# Designing a minibinder against PAI 1, one replacement at a time

The target is protease synthase and sporulation negative regulatory protein PAI 1, from Anaerobiospirillum thomasii.

Target sequence: MYTVRWARLKDLSAVASIECKALPYEVRAEPWSPSFKEMFSIWLCRYMQKTHRVLLAFDDASGKAVGFLSMDGSRIRPYIQTFYVRPDFFRRGVGTALILKAEELVRQNGGKRLVLDVEVNNFSAIAFYQRHNFVQSRLENSHLIKMIKEL

Starting binder, our first template: MTEEEKKDRKELKKLLKKGEDKMTPEEKKKLAKILGKAIDRIIKAIKKENEEKSEEYGDDDLTDEGIELLVKYMKENDPEFYKELMKVPQ

Here is the predicted structure of the unmutated complex.
């Protein structure tokens, strides 16, 4: 069981920690491995500029933060910008809890769709999004596929 | 403020104006490095100024109270940096 809520300023160290732990497992074209301090600083900047709205999932059993996603500021068509789960919680429903909460909150605020890009070779992520009724759209560029979920 | 810090601040303003979604991978790495150095300097200054408060930061972690102190210290002692981070992208 997971509790999902908006992240606060005080949660940014947990957000940075989750991303740092998850990044080595990500399929990506360019290397990206910031230190915890660098990752925290990026999230502090994002938070203060209000460019990223973060949903944070907590494991009810331990009270620990176990995953997050961020969305841009669009009310009608939010773009999911980042989406990470702690590796020791892979395939244990954290991603589902985050997506379902995002859908709920976006619908409640009058939103019509969720949008994201995913690497063409990230088959497991594509399969996950398809199970949640995201539909593959055209290529965003040579290596990214746009996926859309109508709400 | 050192010459490196002045150069970093000019580059930071340029990067933040461009916006993260328009940055190249190299620009993102540069942003991370500049921000990380700036935040590290602030944390070290807090620890040096307030030895009793250094326990809230531990050796290398950021506690809930430490994060709030960090932002407060930044606002009071480096208001230009604070304001740059607070700008809403156009």
């Amino acid at each position: 069981m997971y509790t999902v809520r908006w992240a606060r300023l005080k949660d940014l160290s947990a957000v940075a920690s989750i991303e740092c732990k998850a990044l080595p497992y990500e399929v990506r074209a360019e290397p990206w491995s910031p230190s915890f301090k660098e990752m925290f600083s990026i999230w502090l900047c994002r938070y203060m500029q209000k460019t990223h709205r973060v949903l944070l999932a907590f494991d009810d059993a331990s009270g620990k933060a176990v995953g997050f996603l961020s969305m841009d500021g669009s009310r009608i068509r939010p773009y999911i910008q980042t989406f990470y789960v702690r590796p020791d919680f892979f395939r244990r429903g954290v991603g589902t809890a985050l997506i379902l909460k995002a859908e709920e909150l976006v619908r409640q605020n009058g939103g019509k769709r969720l949008v994201l890009d995913v690497e063409v070779n990230n088959f497991s992520a594509i399969a996950f999004y398809q199970r949640h009724n995201f539909v593959q759209s055209r290529l965003e560029n040579s290596h990214l596929i746009k996926m859309i979920k109508e709400l | 403020m050192t010459e490196e810090e002045k150069k970093d601040r000019k580059e930071l303003k340029k990067l933040l104006k461009k916006g993260e979604d328009k940055m190249t991978p190299e620009e993102k790495k540069k942003l991370a490095k500049i921000l990380g150095k700036a935040i590290d300097r602030i944390i070290k200054a807090i620890k040096k100024e307030n030895e009793e408060k250094s326990e809230e930061y531990g050796d290398d972690d950021l506690t809930d109270e430490g994060i709030e102190l960090l932002v407060k210290y930044m606002k009071e002692n480096d208001p230009e940096f604070y304001k740059e981070l607070m700008k809403v992208p156009q």

Every structure and every effect on binding here comes from computational prediction, not from measurement.

## 1. Leu62→Asp

Q: Could you tell me whether Leu62→Asp is likely to hurt the interaction with the target?

A: Yes, it is predicted to hurt badly, leaving no reliable binding arrangement. Leu62, in a binder loop, rests against the target's Phe40 and hydrogen-bonds to its Ser13 through a backbone contact. Aspartate is short and charged, probably a poor partner for an aromatic ring.

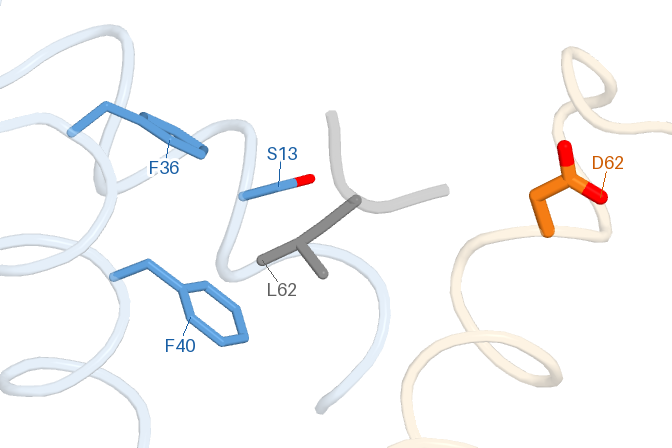
Leu62→Asp overlaid on the template's pose near target Ser13, Phe36 and Phe40, with the old side chain gray, the new one orange and target residues blue. Dashes in these pictures mark polar contacts in a single prediction; only those that persist from model to model count as bonds in the text.

## 2. Glu20→Gly

Q: Does Glu20→Gly strengthen the binder's hold on the target?

A: No, predicted binding gets far weaker, and the binder's placement becomes uncertain. Glu20 reaches from a binder loop to form a salt bridge with the target's Arg46. Glycine removes that charge and may also loosen the loop.

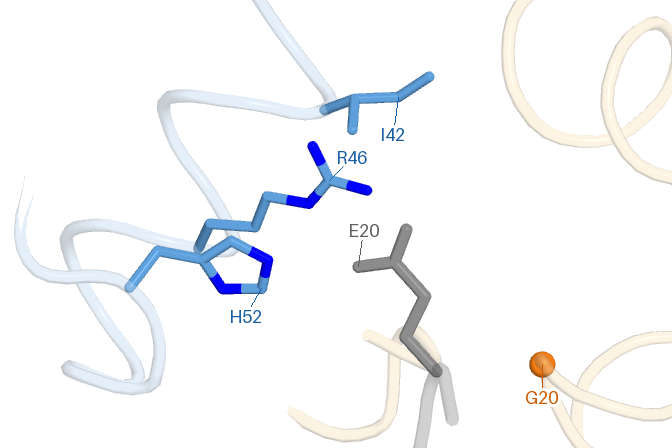
Glu20→Gly beside target Ile42, Arg46 and His52.

## 3. Pro89→Leu

Q: Does Pro89→Leu improve binding?

A: No, the prediction is much worse, with no dependable complex. Pro89, in the binder's tail, lies against the target's Gln49 and Thr51. Leucine is also nonpolar, so the loss may reflect proline's compact ring and the way it restrains the backbone.

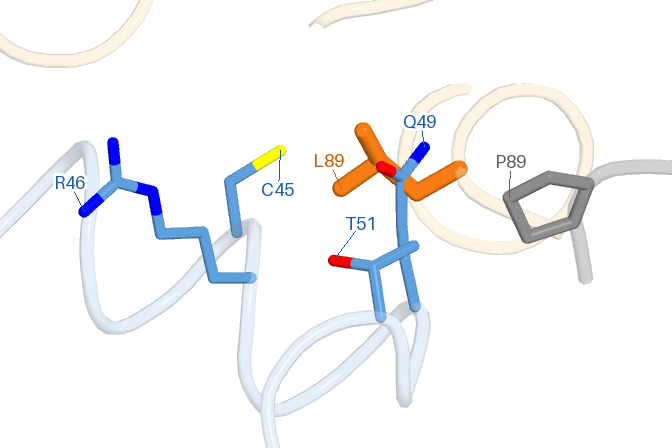
Pro89→Leu overlaid on the template's pose near target Cys45, Arg46, Gln49 and Thr51.

## 4. Asp40→Gln

Q: Is Asp40→Gln likely to harm the interaction?

A: Yes, the predicted harm is large, and the binder no longer docks convincingly. Asp40, on the binder's second helix, sits against the target's Lys37 and forms a salt bridge with it. Glutamine can hydrogen-bond but is neutral, which suggests that polarity alone is not enough here.

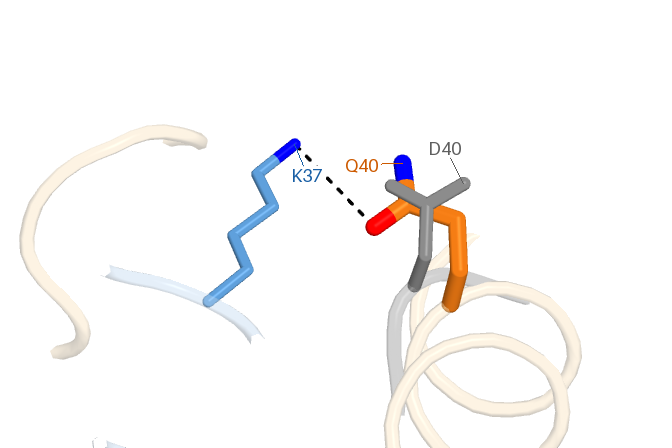
Asp40→Gln beside target Lys37.

## 5. Leu70→Phe

Q: Does Leu70→Phe tighten the binder's grip?

A: No, the modelled grip is far weaker, with no trustworthy pose. Leu70, on the binder's fourth helix, nestles against the target's Phe40. Two aromatic rings can pair well, but the larger, stiffer side chain may not fit the space that leucine fills.

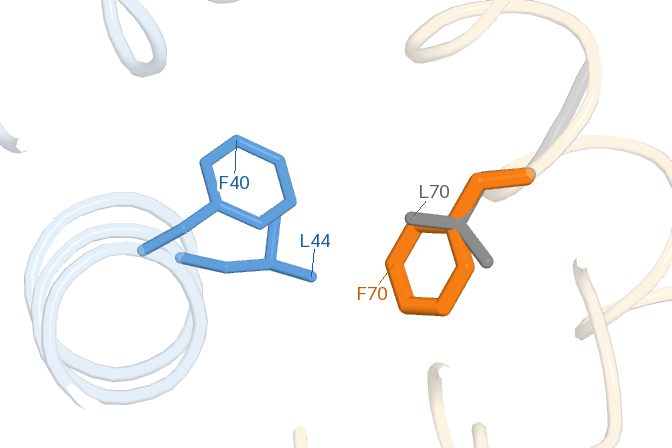
Leu70→Phe beside target Phe40 and Leu44.

## 6. Asp64→Asn

Q: Does Asp64→Asn make for better binding?

A: No, it makes predicted binding worse. Asp64, on the binder's fourth helix, leans on the target's Lys10, and asparagine keeps that contact. The two are nearly the same shape, so the likely cost is losing a negative charge near the lysine, even though the template shows no salt bridge from this position.

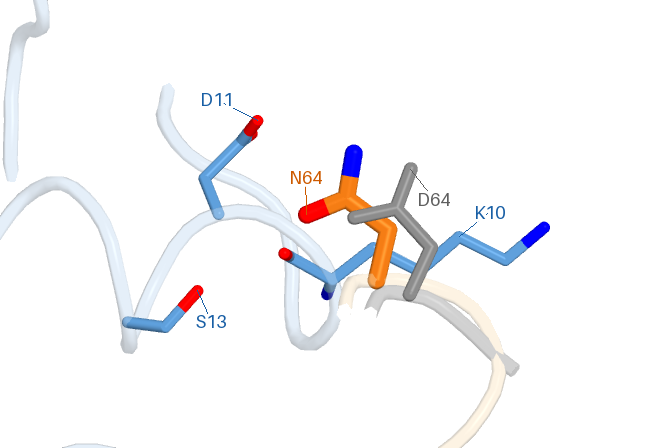
Asp64→Asn beside target Lys10, Asp11 and Ser13.

## 7. Ile67→Asn

Q: Would you expect Ile67→Asn to hurt the interaction?

A: No, the predicted interaction stays about the same. Ile67, on the binder's fourth helix, touches the target's Leu9, Lys10 and Phe40. Asparagine still meets Leu9 and Phe40, and adds hydrogen bonds to Ser13 and the backbone of Leu9. However, both this position and the binder's Glu68 stop packing against Lys10. The gains and losses plausibly cancel, and the template keeps isoleucine.

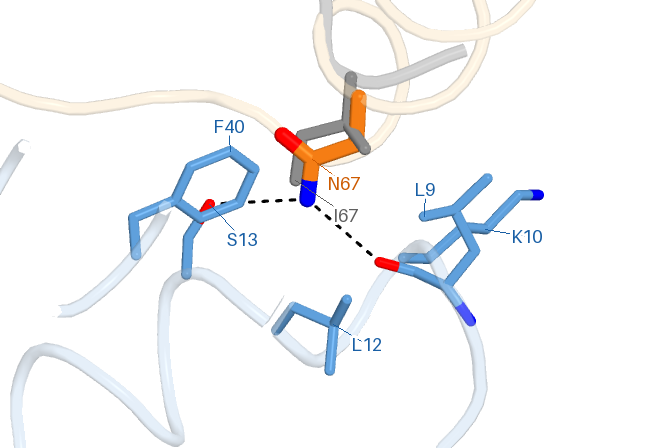
Ile67→Asn among target Leu9, Lys10, Leu12, Ser13 and Phe40.

## 8. Asp40→Lys

Q: Does Asp40→Lys strengthen how the binder holds on?

A: No, computed binding is far weaker, and no clear docking position emerges. The binder's salt bridge to target Lys37 gives way to a side chain that would repel it. Since neutral glutamine also fares badly, losing the negative charge may be enough to explain both results.

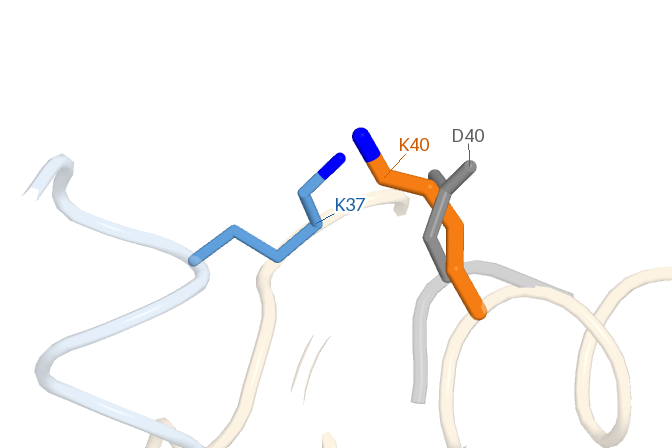
Asp40→Lys overlaid on the template's pose near target Lys37.

## 9. Glu20→Met

Q: Does Glu20→Met improve binding to the target?

A: No, predicted binding is much worse, and the arrangement of the complex is in doubt. Methionine offers roughly glutamate's reach from this binder loop but cannot form the salt bridge with target Arg46. Together with the glycine result, this points to charge as the important feature.

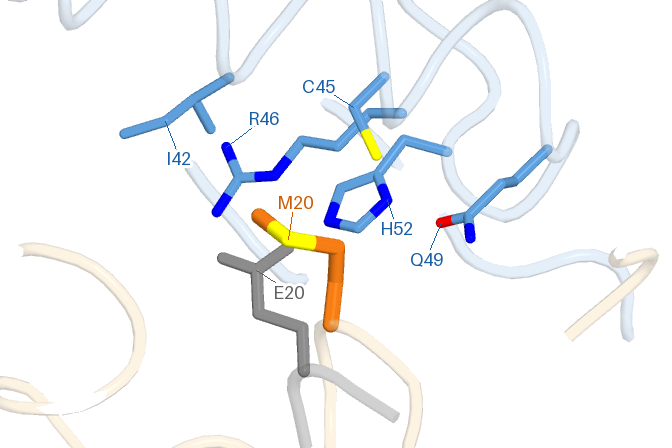
Glu20→Met among target Ile42, Cys45, Arg46, Gln49 and His52.

## 10. Met86→Lys

Q: Could you say whether Met86→Lys is likely to hurt the interaction?

A: No, it is actually predicted to help. Met86, on the binder's fifth helix, rests on the target's Met48, and lysine does the same. Its long hydrocarbon stem can plausibly stand in for methionine while the charged tip stays in water, though the unchanged contact does not explain the gain. This candidate becomes the template.

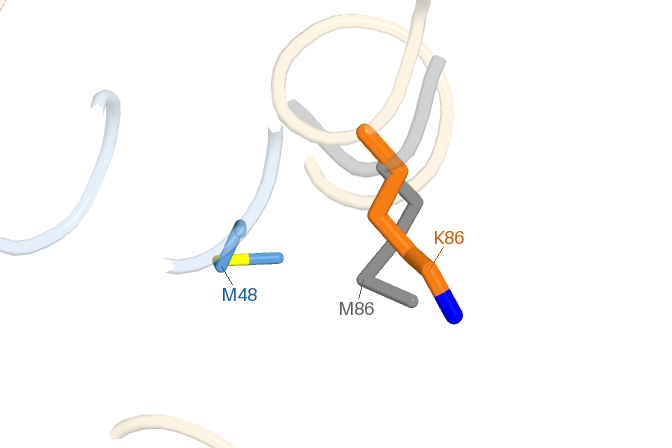
Met86→Lys beside target Met48.

## 11. Leu85→Ile

Q: Does Leu85→Ile give the binder a firmer hold?

A: No, predicted binding stays roughly where it was. Leu85, on the binder's fifth helix, sits snugly against the target's Cys45 and Met48, whereas isoleucine only grazes those residues and Gln49. A nonpolar side chain of the same size seems to be tolerated despite the looser fit. Leucine stays in the template.

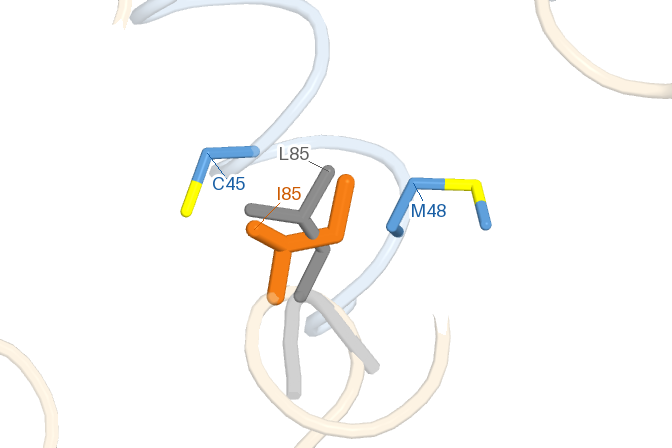
Leu85→Ile beside target Cys45 and Met48.

## 12. Ile43→Lys

Q: Does Ile43→Lys improve binding?

A: No, the prediction is far worse, and the binder finds no convincing position. Ile43, on the binder's second helix, only brushes the target's Lys37, so lost contact hardly explains the drop. The new lysine may repel Lys37, or isoleucine may be needed to support the binder's own fold.

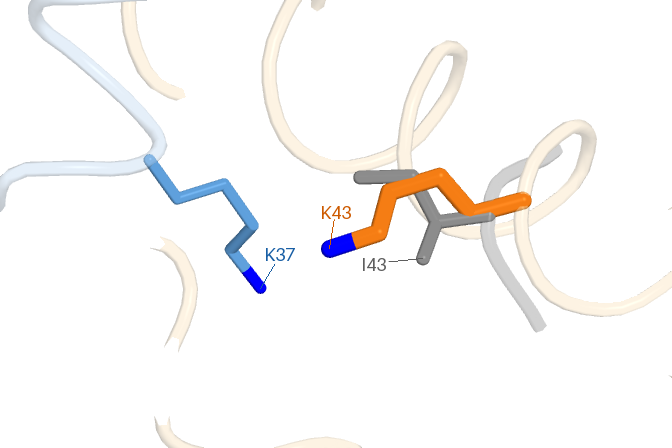
Ile43→Lys beside target Lys37.

## 13. Lys33→Ser

Q: Is Lys33→Ser likely to damage the interaction?

A: No, the modelled interaction is about the same. Lys33, on the binder's second helix, makes only glancing contact with the target's Glu38, as does serine. The opposite charges form no steady salt bridge in the template, so there is probably little to lose. The replacement is not carried forward.

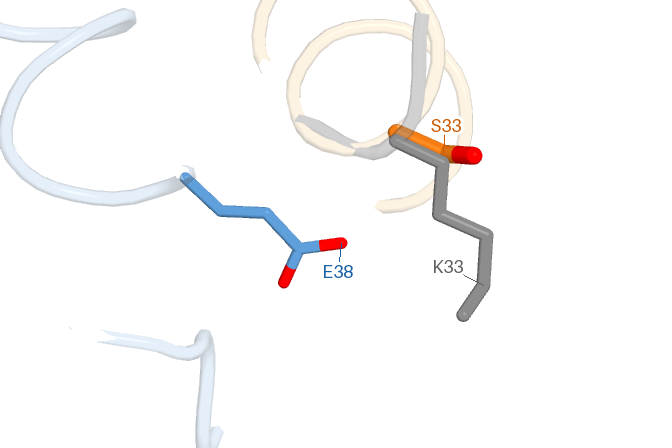
Lys33→Ser beside target Glu38.

## 14. Lys86→Pro

Q: Does Lys86→Pro strengthen the hold on the target?

A: No, predicted binding gets far weaker. The binder's Lys86 lies against target Met48, but proline leaves it and only skims Gln49. The binder also loses the backbone hydrogen bond between its Lys87 and target Gln49, the packing of Pro89 against Gln49, and that of Asp40 against Lys37. Unlike methionine and lysine, proline is short and disrupts helices, so it probably distorts the end of the fifth helix and shifts the tail.

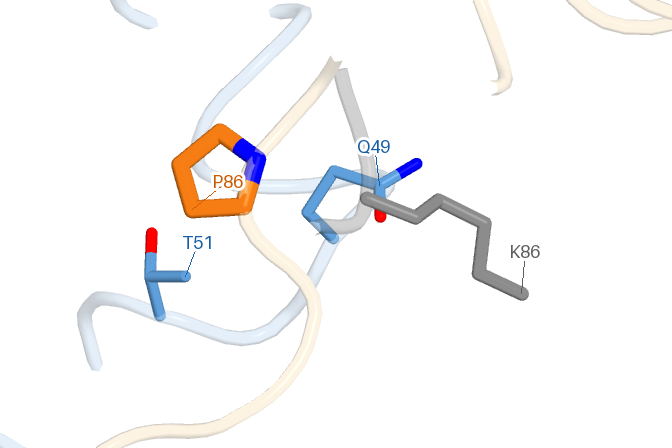
Lys86→Pro near target Gln49 and Thr51, with the template overlaid on the candidate's pose.

## 15. Asp59→Glu

Q: Does Asp59→Glu improve binding to the target?

A: Yes, predicted binding improves. Asp59, in a binder loop, has no lasting contact with the target. Glutamate keeps the charge and reaches one carbon farther, lightly touching the target's Phe36. So faint a contact does not fully explain the gain, and the loop may also settle differently. This candidate becomes the template.

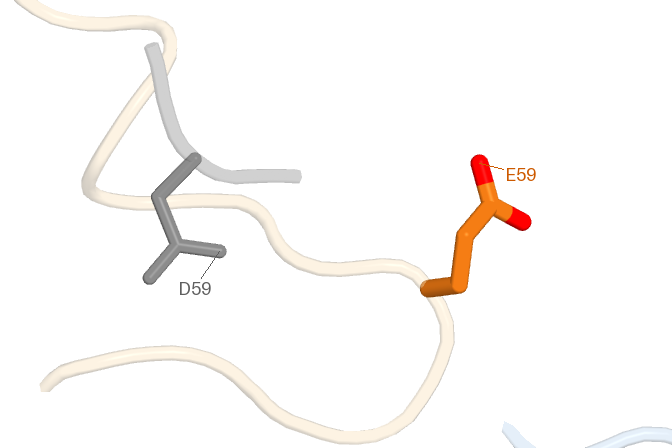
Asp59→Glu with the template overlaid on the candidate's pose and no target residue close enough to draw.

## 16. Lys53→Tyr

Q: Would you expect Lys53→Tyr to hurt the interaction?

A: Yes, it is predicted to hurt. Neither lysine nor tyrosine at this position on the binder's third helix makes regular contact with the target, so the contacts offer no explanation. Trading a flexible, charged side chain for a ring may affect the binder's own structure. The template keeps lysine.

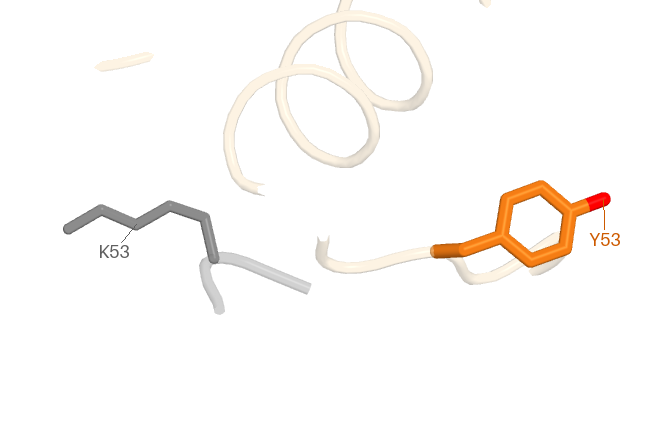
Lys53→Tyr, with the template overlaid on the candidate's pose and no target residue within drawing range.

## 17. Glu56→Phe

Q: Does Glu56→Phe strengthen the binder's grip?

A: No, the computed grip is far weaker. This position, also on the binder's third helix, has no persistent target contact before or after, so the cause is unclear. Phenylalanine removes a negative charge and adds a greasy ring, either of which could act indirectly. The template keeps glutamate.

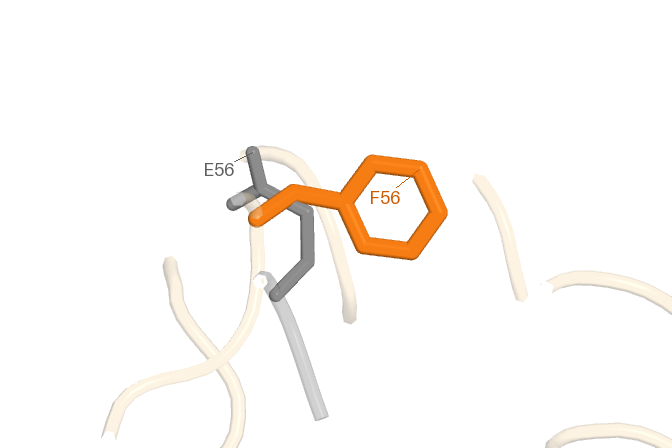
Glu56→Phe, with no target residue near enough to show.

## The final design

The best design overall carries Met86→Lys + Asp59→Glu. It is predicted to bind far better than the starting binder, with a confidently modelled interface.

Final sequence: MTEEEKKDRKELKKLLKKGEDKMTPEEKKKLAKILGKAIDRIIKAIKKENEEKSEEYGEDDLTDEGIELLVKYMKENDPEFYKELKKVPQ

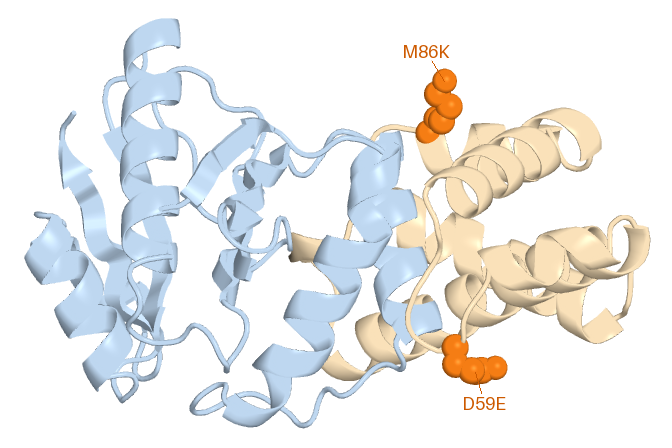
The final complex, with the target pale blue, the binder pale orange and the Met86→Lys + Asp59→Glu side chains as orange spheres.

## What this target wants from a binder

The predictions favor acidic side chains facing the target's basic ones. Binder Glu20 pairs with target Arg46 and Asp40 with Lys37, and every replacement tried at either position brings a large loss. Near target Lys10, aspartate is preferred to asparagine at binder position 64, while Glu68 supplies an untested salt bridge.

They also favor well-fitted nonpolar side chains around target Phe40. Binder Leu62 and Leu70 are best kept, and in the final model Leu62 also meets target Phe36. Position 67 accepts either isoleucine or a hydrogen-bonding asparagine. Near target Cys45 and Met48, leucine or isoleucine serves at binder position 85, lysine is the best residue tried at 86, and Pro89 suits target Gln49 and Thr51. In the loop at binder position 59, glutamate beats aspartate.

Other modelled contacts go untested. Binder Pro25, Lys29, Ala32, Leu35 and Ile39 together cover target Glu30, Pro31, Trp32, Ser41, Ile42 and Cys45, while binder Val71 meets target Leu9 and Tyr82 meets Met48.

The predictions argue against removing the paired negative charges, adding lysine near target Lys37, or giving the binder a charge at 62, a bulky ring at 70 or proline at 86. They also disfavor the aromatic replacements tried at binder positions 53 and 56, even though neither makes steady contact with the target.